Designing an antibody against an Fe(2+)-trafficking protein

The target is a small Fe(2+)-trafficking protein from Gemmatimonadota, and the sequence used may be just one domain of it.

Target sequence: MSTPFTCQRCGKSGGGRVERPPFPHELGRRIIEEICSICWEDWKRRQMLLINHFGLRMHDPAARDFLYKEVRRYLFAEGGSPTSIDPSQEGSVSWPQS

The binder is an antibody Fv, made of a heavy chain (HC) and a light chain (LC) and numbered sequentially along each chain.

Starting design: VH: QVQLQESGAELVRPGASVKLSCKASGYTFTNHSINWVKQRPGQGLEWIGNINMGNGNTNYNQKFKDKATLTVDKSSNTAYIQLSSPTSEDSAVYYCTRGHLLSIYWGQGTTLTVSA VL: DIQLTQSPALMSASPGEKVTMTCSASSSVNLIYWYQQKPRSSPKPWIYLTDDLASGVPARFSGSGSGTSYSLTISSMEAEDAATYYCQQLNDYPRTFGGGTKLELK

Predicted starting complex, target first:
């Protein structure tokens, strides 16, 4: 069975879809329209890595902006390469905004 | 193999400050965080806070901000929790934990008893 | 703070029964962690990232859910599964745990 849907990140056709917009704005719509559920699950794992590696506080606008930029980098290849995470370092390291 | 070795059981009088330790081993973890978790007898788990072993930065659960002080000794790779002015409410097992995402390690726990 | 509510607080199951317990979050979280704790032991990581079984966890366990509603399922109860199970979120600070579900062998 084939579908017209092709994931913009992995290039595979016929994958599952993200059923609800994860954000209420245009980025959420893009995810629904362009990203398969497998790649979205990969992002969710990466988001948890970023939050816990850098100690991000979700009430902090700068932390939220960093994560939105990372969504674009990781899922859509926009705005440069995804942030490198040094696996020899864990939790509460400085994050690269300055 | 990563191991978290906690200090032995403590019996203290109310008001007598107490300091519990958690020694990390396995390899150098100077840039990682140790979390502390409280479990009262027969009760659930509460996150107290964490401390980065490399730079000493702390995050506290607001509930424990005036009760617990987290410190590190980098040279011995040991984290500490100090409990000020203990009461019977502080009688609990205190766990240290390390890791994030795919690798979480727990110490064996230290039982603190605050006697009347 | 993100509050996690586990249901039921206490349940029993006979060998072979399917067991499902839930973890509800007060606001949306990406993923949930599960721990198994037996008496006089530290909690053991049981399920990472909602559905990723920790090393050594039997295949009869599974996790699922998204947003504010998550569950742990045992497809067929075994005696050694009797324990207290806790969920945890690492989505924001402070880190929080659910109140636990105690699962007893009937």
């Amino acid at each position: 069975m084939s579908t017209p849907f092709t994931c913009q990140r992995c290039g595979k056709s016929g994958g599952g879809r993200v059923e609800r917009p994860p954000f209420p704005h245009e980025l959420g719509r893009r995810i629904i329209e362009e990203i398969c559920s497998i790649c979205w699950e990969d992002w969710k794992r990466r988001q948890m890595l970023l939050i816990n590696h850098f100690g991000l506080r979700m009430h902090d606008p700068a932390a939220r902006d960093f994560l939105y930029k990372e969504v674009r980098r990781y899922l859509f290849a926009e705005g440069g390469s995804p942030t490198s995470i040094d696996p020899s370092q864990e939790g509460s390291v400085s994050w690269p905004q300055s | 193999q990563v191991q978290l070795q906690e200090s032995g059981a403590e019996l203290v009088r109310p008001g007598a400050s107490v300091k519990l330790s958690c020694k990390a081993s396995g390899y150098t973890f100077t840039n990682h965080s140790i979390n502390w978790v409280k479990q009262r007898p027969g009760q659930g788990l509460e996150w107290i806070g964490n401390i980065n072993m490399g730079n000493g930065n702390t995050n506290y659960n607001q509930k424990f901000k005036d009760k617990a002080t987290l410190t590190v000794d980098k040279s011995s790779n040991t984290a500490y929790i100090q409990l000020s002015s203990p009461t019977s409410e502080d009688s609990a097992v205190y766990y240290c934990t390390r890791g994030h995402l795919l690798s979480i390690y727990w110490g064996q726990g230290t039982t603190l008893t605050v006697s009347a | 703070d993100i509050q996690l509510t586990q249901s039921p607080a206490l349940m029993s199951a006979s060998p072979g029964e399917k067991v499902t317990m839930t973890c509800s979050a007060s606001s949306s979280v990406n993923l949930i962690y599960w721990y198994q704790q037996k008496p006089r032991s530290s909690p053991k990581p049981w399920i990472y990232l909602t559905d990723d079984l920790a090393s050594g966890v039997p295949a009869r366990f599974s996790g699922s859910g998204s947003g504010t509603s998550y569950s742990l399922t045992i497809s067929s109860m075994e005696a050694e599964d009797a324990a207290t199970y806790y969920c945890q979120q690492l989505n924001d600070y402070p880190r929080t745990f659910g109140g636990g579900t105690k699962l007893e062998l009937k």

The site has three parts. A helical stretch, including target K44, R45, M48 and N52, faces the LC loops and CDR-H3. The loop after it, target G55 to M58, lies mainly against CDR-L3. A loop near the target's C-terminus, including Q89 to S92, meets CDR-H1 and CDR-H2.

All structures and outcomes here come from computer prediction, and none has been measured. Each variant is built on the best design so far and compared with it.

1. What happens when HC R98K, LC N30S and LC L90D are made together? Predicted binding is much weaker. In the starting design, LC N30 in CDR-L1 rests on target K44 and M48 and hydrogen-bonds to Q47. The backbone of LC L90 in CDR-L3 bonds to target N52, while HC R98 in CDR-H3 only grazes target E90. The variant has no reliable placement on the target, and no single mutation can be blamed.

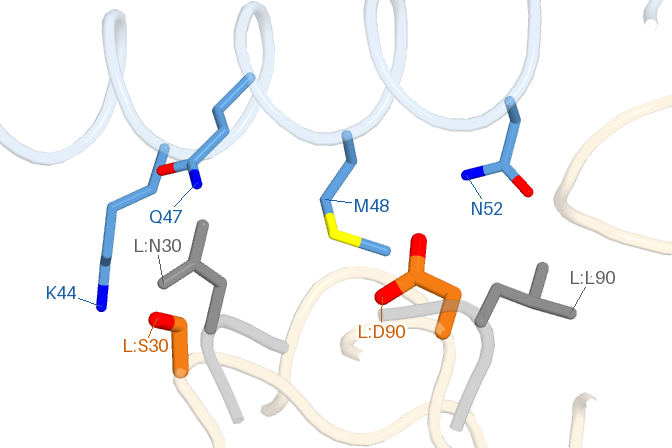
LC N30S and L90D, overlaid on the earlier pose near target K44, Q47, M48 and N52, with old side chains gray, new ones orange and target residues blue. Only one of the repeated predictions is pictured each time, with dashes for its possible hydrogen bonds; only those that persist from model to model count as bonds in the text.

2. How does HC N59P in CDR-H2 fare? Predicted affinity decreases sharply. The asparagine hydrogen-bonds to target R57, which a proline side chain cannot do, and proline also restricts the backbone. Either could matter, but the model finds no dependable pose to show which.

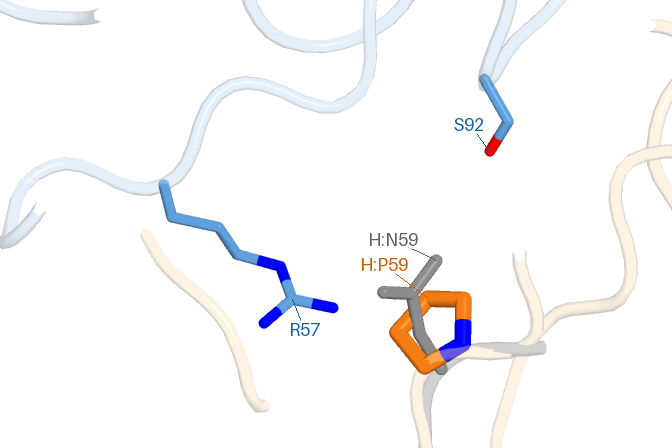
HC N59P, overlaid on the earlier pose beside target R57 and S92.

3. What does LC L49W do in CDR-L2? The modelled interaction gets much weaker. The leucine lies against target R45. Aromatic rings often pair well with arginine, but this variant cannot be placed with confidence, and tryptophan's double ring may be too large for the space.

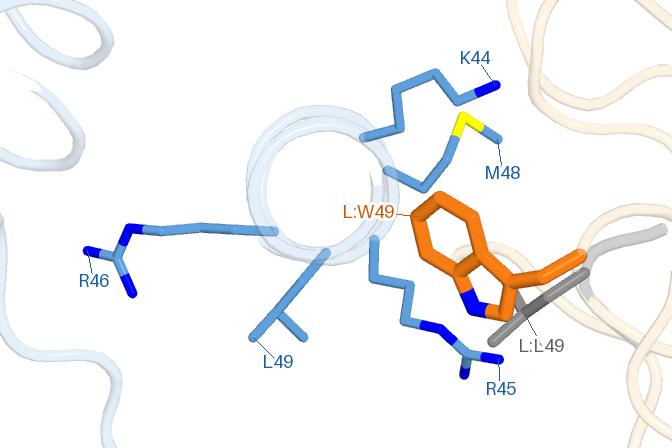
LC L49W, overlaid on the earlier pose near target R45, M48 and L49.

4. What is the effect of LC N30R on its own? The predicted effect is strongly negative. Arginine replaces the compact amide that bonds to target Q47 with a long, positively charged side chain next to target K44. Crowding or charge repulsion is plausible, though the resulting pose is too uncertain to confirm either.

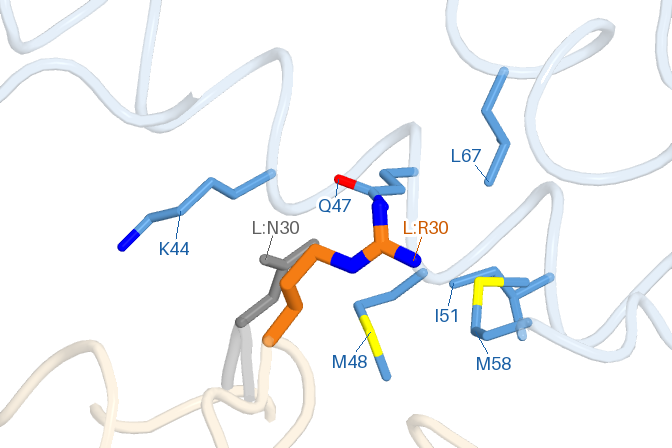
LC N30R, overlaid on the earlier pose near target K44, Q47 and M48.

5. What comes of combining HC L101M, HC L102G and LC D52W? Predicted affinity falls a long way, and no trustworthy pose emerges. HC L101 in CDR-H3 sits on target M48 and L49, whereas HC L102 has no lasting target contact. LC D52 in CDR-L2 forms a salt bridge with target R45, which tryptophan cannot make. That loss is a reasonable suspect, but glycine could also loosen CDR-H3.

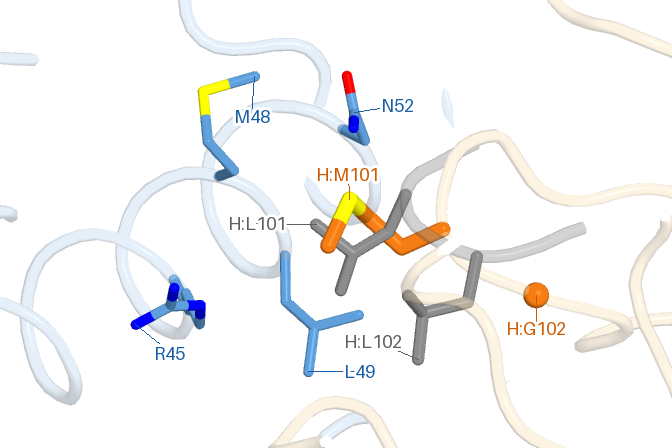
HC L101M and L102G with target R45, M48, L49 and N52.

6. How does the design respond to LC R95I in CDR-L3? Predicted binding is far weaker. The arginine hydrogen-bonds to target N52, and isoleucine is shorter and has no polar group to offer. The variant lacks a clear binding position, so the importance of that reach and polarity is an inference.

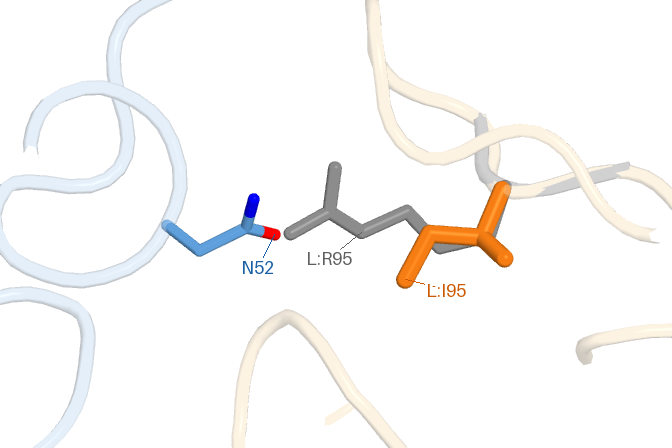
LC R95I, overlaid on the earlier pose beside target N52.

7. What follows from HC H32N, HC N59K and HC G99H together? The modelled interaction weakens greatly. HC H32 in CDR-H1 and HC G99 in CDR-H3 only brush target E90. Lysine at HC 59 swaps the hydrogen-bond partner of target R57 for a like charge, which may repel it. With an unresolved pose and several changes at once, the cause stays open.

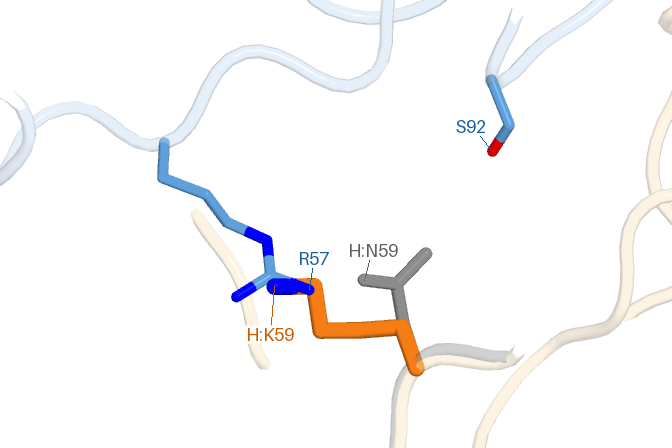
HC N59K, overlaid on the earlier pose beside target R57 and S92.

8. What does LC Y93R do in CDR-L3? Predicted affinity drops steeply. The tyrosine lies against target G55 and R57, where a flat ring suits both exposed backbone and an arginine side chain. The mutation removes that ring and brings positive charge toward R57, which may be why no convincing pose is found.

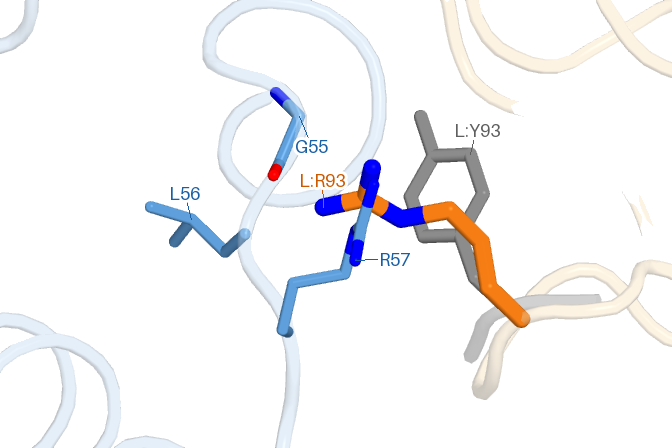
LC Y93R, overlaid on the earlier pose near target G55, L56 and R57.

9. How does HC G99Y in CDR-H3 turn out? Predicted binding is weaker. The glycine makes only marginal contact with target E90, and the tyrosine variant has no dependable pose, so contacts explain little. The loop may need glycine's small size or flexibility, which would also fit the result of variant 7.

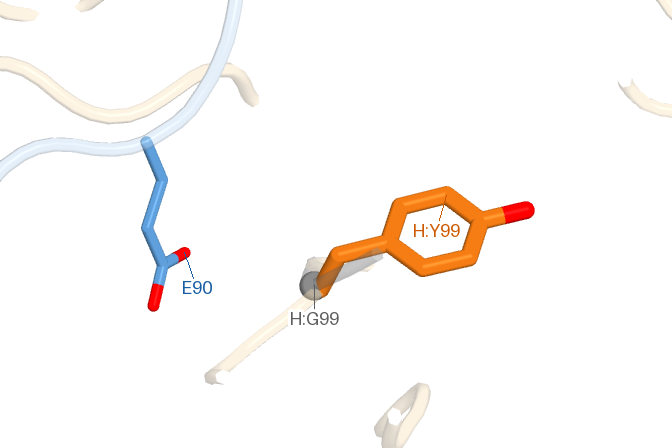
HC G99Y, overlaid on the earlier pose beside target E90.

10. What about LC L49Y in CDR-L2? Predicted affinity is essentially unchanged. Tyrosine rests against target R45 just as leucine does. The position seems to accept a single ring without benefiting from it, while the larger tryptophan of variant 3 is poorly tolerated. Leucine stays, and the starting design is still the best design so far.

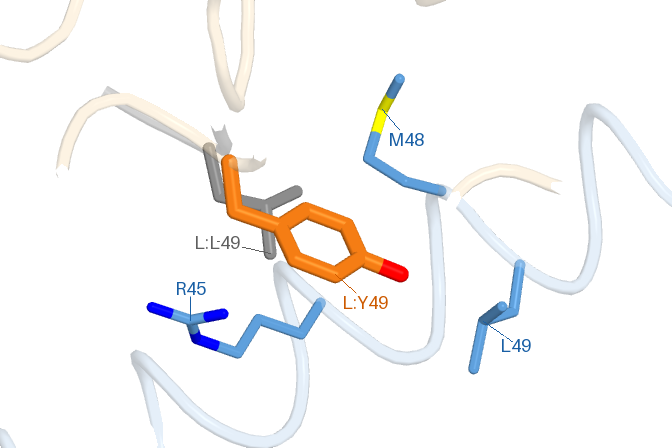
LC L49Y with target R45, M48 and L49.

11. What happens with HC N31S, HC H100Y and LC R95H? The predicted effect is heavily negative, and the variant cannot be positioned reliably. HC N31 in CDR-H1 touches target Q89 and bonds to E90 backbone to backbone. HC H100 in CDR-H3 skims target L49, H53 and E90. Histidine at LC 95 may fall short of target N52, in keeping with variant 6, but its share cannot be separated out.

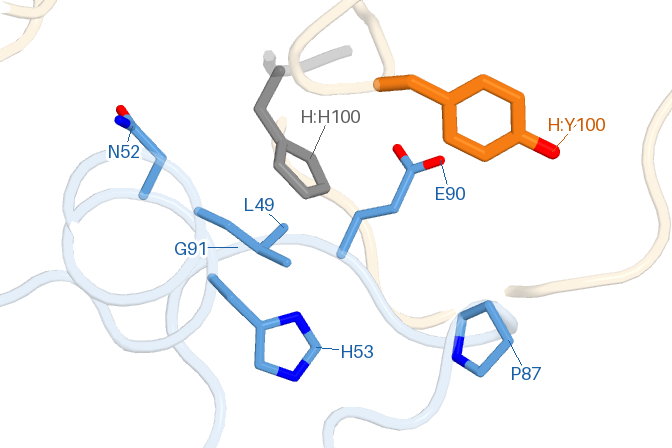
HC H100Y, overlaid on the earlier pose near target L49, H53, P87 and E90.

12. What does HC L101I do in CDR-H3? Predicted binding is stronger. Isoleucine keeps leucine's contacts with target M48 and L49 and also packs against target N52. The two side chains are equally large and similarly hydrophobic, so branching closer to the backbone probably gives a better fit to the helix. The mutation is carried forward.

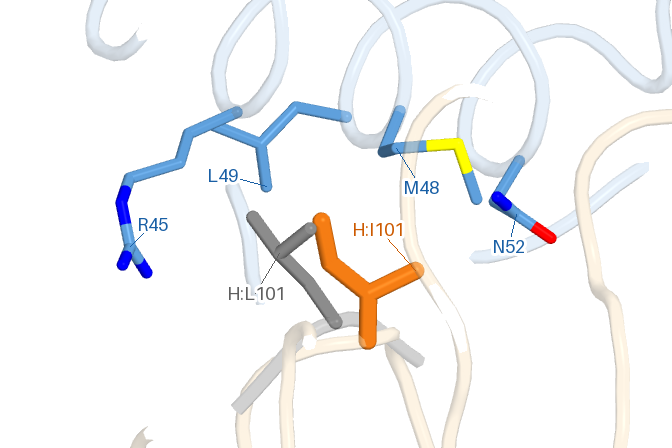
HC L101I with target R45, M48, L49 and N52.

13. How does LC N91F in CDR-L3 fare? Predicted affinity increases. In the best design so far, the asparagine makes only glancing contact with target M48, I51 and M58. Phenylalanine settles against I51 and M58, and its larger, nonpolar surface probably suits this hydrophobic patch better than a small amide does. It joins HC L101I in the best design so far.

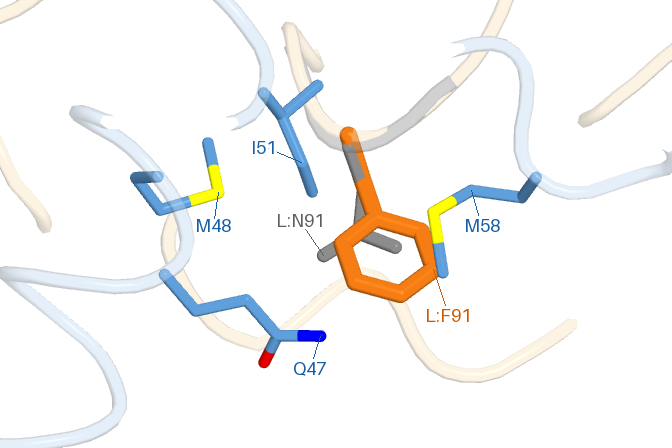
LC N91F with target Q47, M48, I51 and M58.

14. What is the result of LC R95Y? The modelled interaction becomes much weaker. Tyrosine still hydrogen-bonds to target N52, but nearby LC Y93 loses the contact it has by now with target L56. A bond to N52 is therefore not enough, and arginine may also help hold CDR-L3 in position.

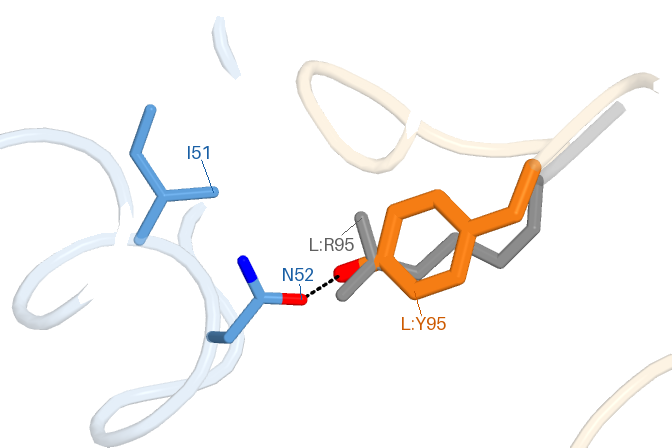
LC R95Y with target I51 and N52.

15. And what of LC R95Q? Predicted binding is far weaker. Glutamine is polar but shorter than arginine and hardly reaches target N52, and LC Y93 again comes away from target L56. Together with the other replacements here, this suggests a need for arginine's particular combination of length, charge and hydrogen bonding.

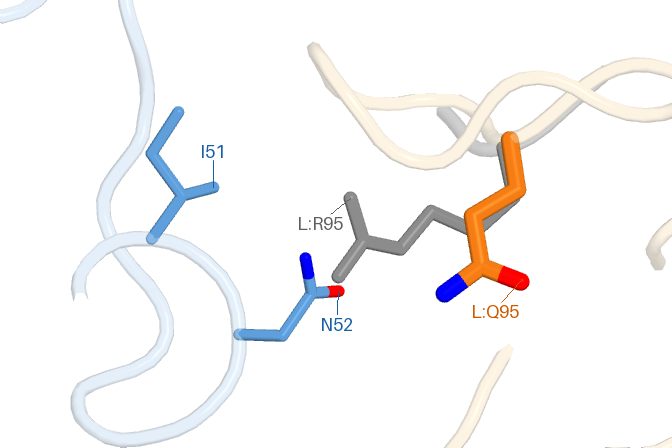
LC R95Q with target I51 and N52.

16. What do HC N31K, HC S33D and LC L31F do together? Predicted affinity rises. In CDR-H1, HC K31 keeps the backbone bond to target E90, adds a salt bridge to D86 and packs against Q89. HC D33 only skirts target E90, G91 and S92, while the unchanged HC H32 gains a hydrogen bond to the backbone of target S88. In CDR-L1, LC F31 covers target K44, R45 and M48, as leucine did.

Meanwhile, target R45 loses its packing with LC L49 and its salt bridge with LC D51. A better hold on the acidic C-terminal loop may outweigh those losses, but no mutation is tested alone. All three are carried forward.

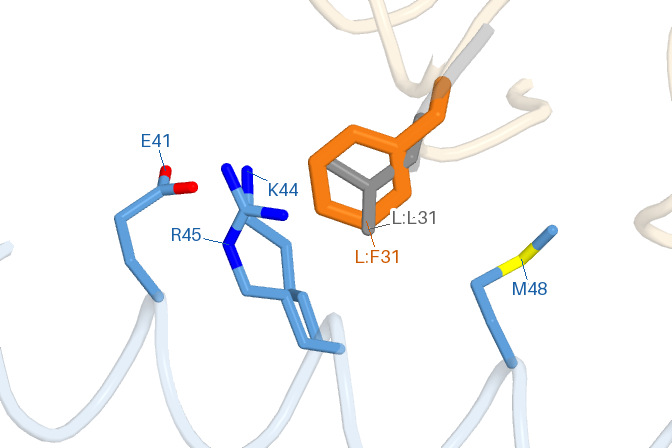
LC L31F with target E41, K44, R45 and M48.

17. What follows from HC N57L, LC N30D and LC F31W? The predicted effect is strongly negative, with no well-defined pose. HC N57 in CDR-H2 hydrogen-bonds to the backbone of target S92, which a leucine side chain cannot do. Aspartate changes the partner of target Q47, and tryptophan adds bulk against target K44, R45 and M48. Any of these could contribute.

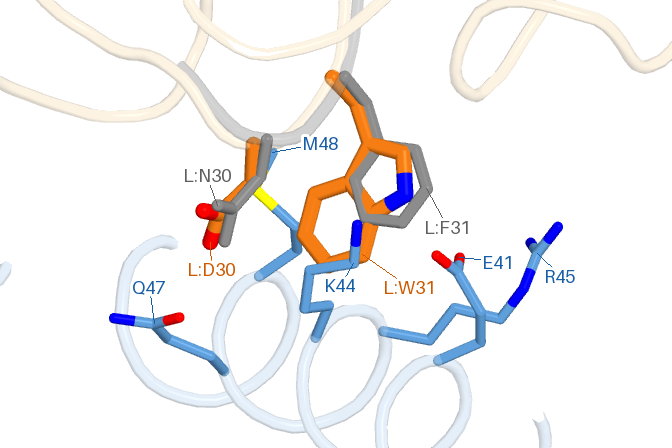
LC F31W and N30D, overlaid on the earlier pose near target K44, R45, Q47 and M48.

18. How do HC H100Y, LC N30G and LC D92E fare together? Predicted affinity decreases greatly. In the best design so far, HC H100 bonds to the backbone of target P87, lies against E90 and bonds to it through its own backbone. LC D92 in CDR-L3 touches target M58 and bonds to its backbone. Larger side chains could upset both arrangements, and glycine removes the amide that meets target Q47. The pose is too uncertain to tell these effects apart.

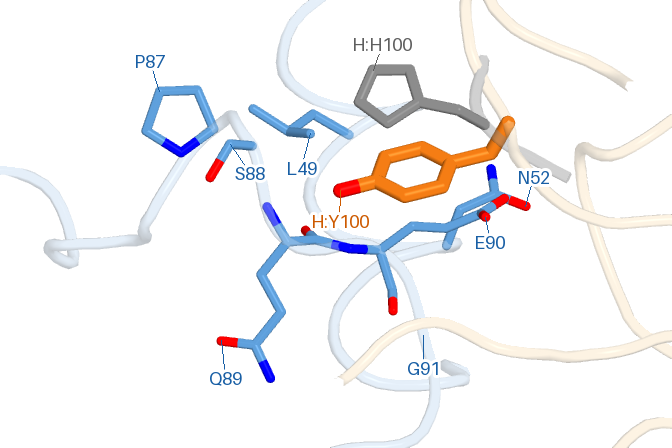
HC H100Y, overlaid on the earlier pose near target P87, S88, Q89 and E90.

The best design overall is variant 16, carrying HC N31K, S33D and L101I with LC L31F and N91F. Its predicted binding is much stronger than that of the starting design, and its interface is modelled with confidence.

Final design: VH: QVQLQESGAELVRPGASVKLSCKASGYTFTKHDINWVKQRPGQGLEWIGNINMGNGNTNYNQKFKDKATLTVDKSSNTAYIQLSSPTSEDSAVYYCTRGHILSIYWGQGTTLTVSA VL: DIQLTQSPALMSASPGEKVTMTCSASSSVNFIYWYQQKPRSSPKPWIYLTDDLASGVPARFSGSGSGTSYSLTISSMEAEDAATYYCQQLFDYPRTFGGGTKLELK

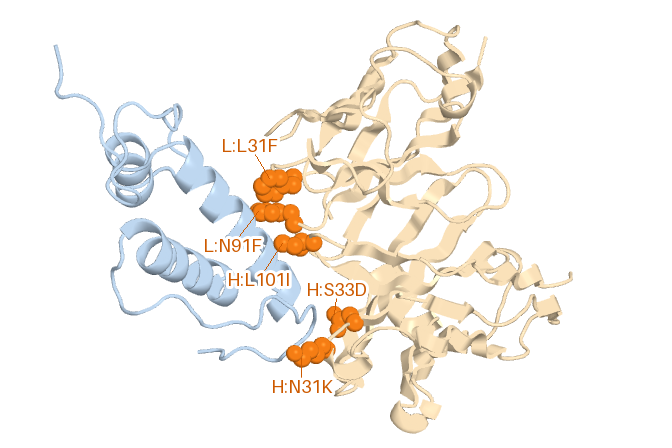
The whole final complex, with the target pale blue, the binder pale orange and side chains that differ from the start shown as orange spheres.

The predictions favor closely fitted hydrophobic side chains on the target's helix and the loop after it. The clearest cases are isoleucine at HC 101, against target M48, L49 and N52, and phenylalanine at LC 91, which ends up against target Q47, M48, I51 and M58.

Around these, they favor keeping arginine at LC 95 for target N52, asparagine at LC 30 for target Q47, tyrosine at LC 93 for target G55 to R57, and asparagine at HC 59. The final model also uses aspartates at LC 52 and LC 92, for target R45 and M58, and phenylalanine at LC 31. The C-terminal loop is held by lysine at HC 31, paired with target D86, and by hydrogen bonds to its backbone from HC H32, N57 and H100. These last two groups of positions are never changed singly, so their individual roles are less certain.

The predictions argue against replacing LC R95, putting proline at HC 59, or adding positive charge at LC 30 or LC 93, close to target K44 and R57. They also disfavor tryptophan at LC 49 and bulky side chains at HC 99.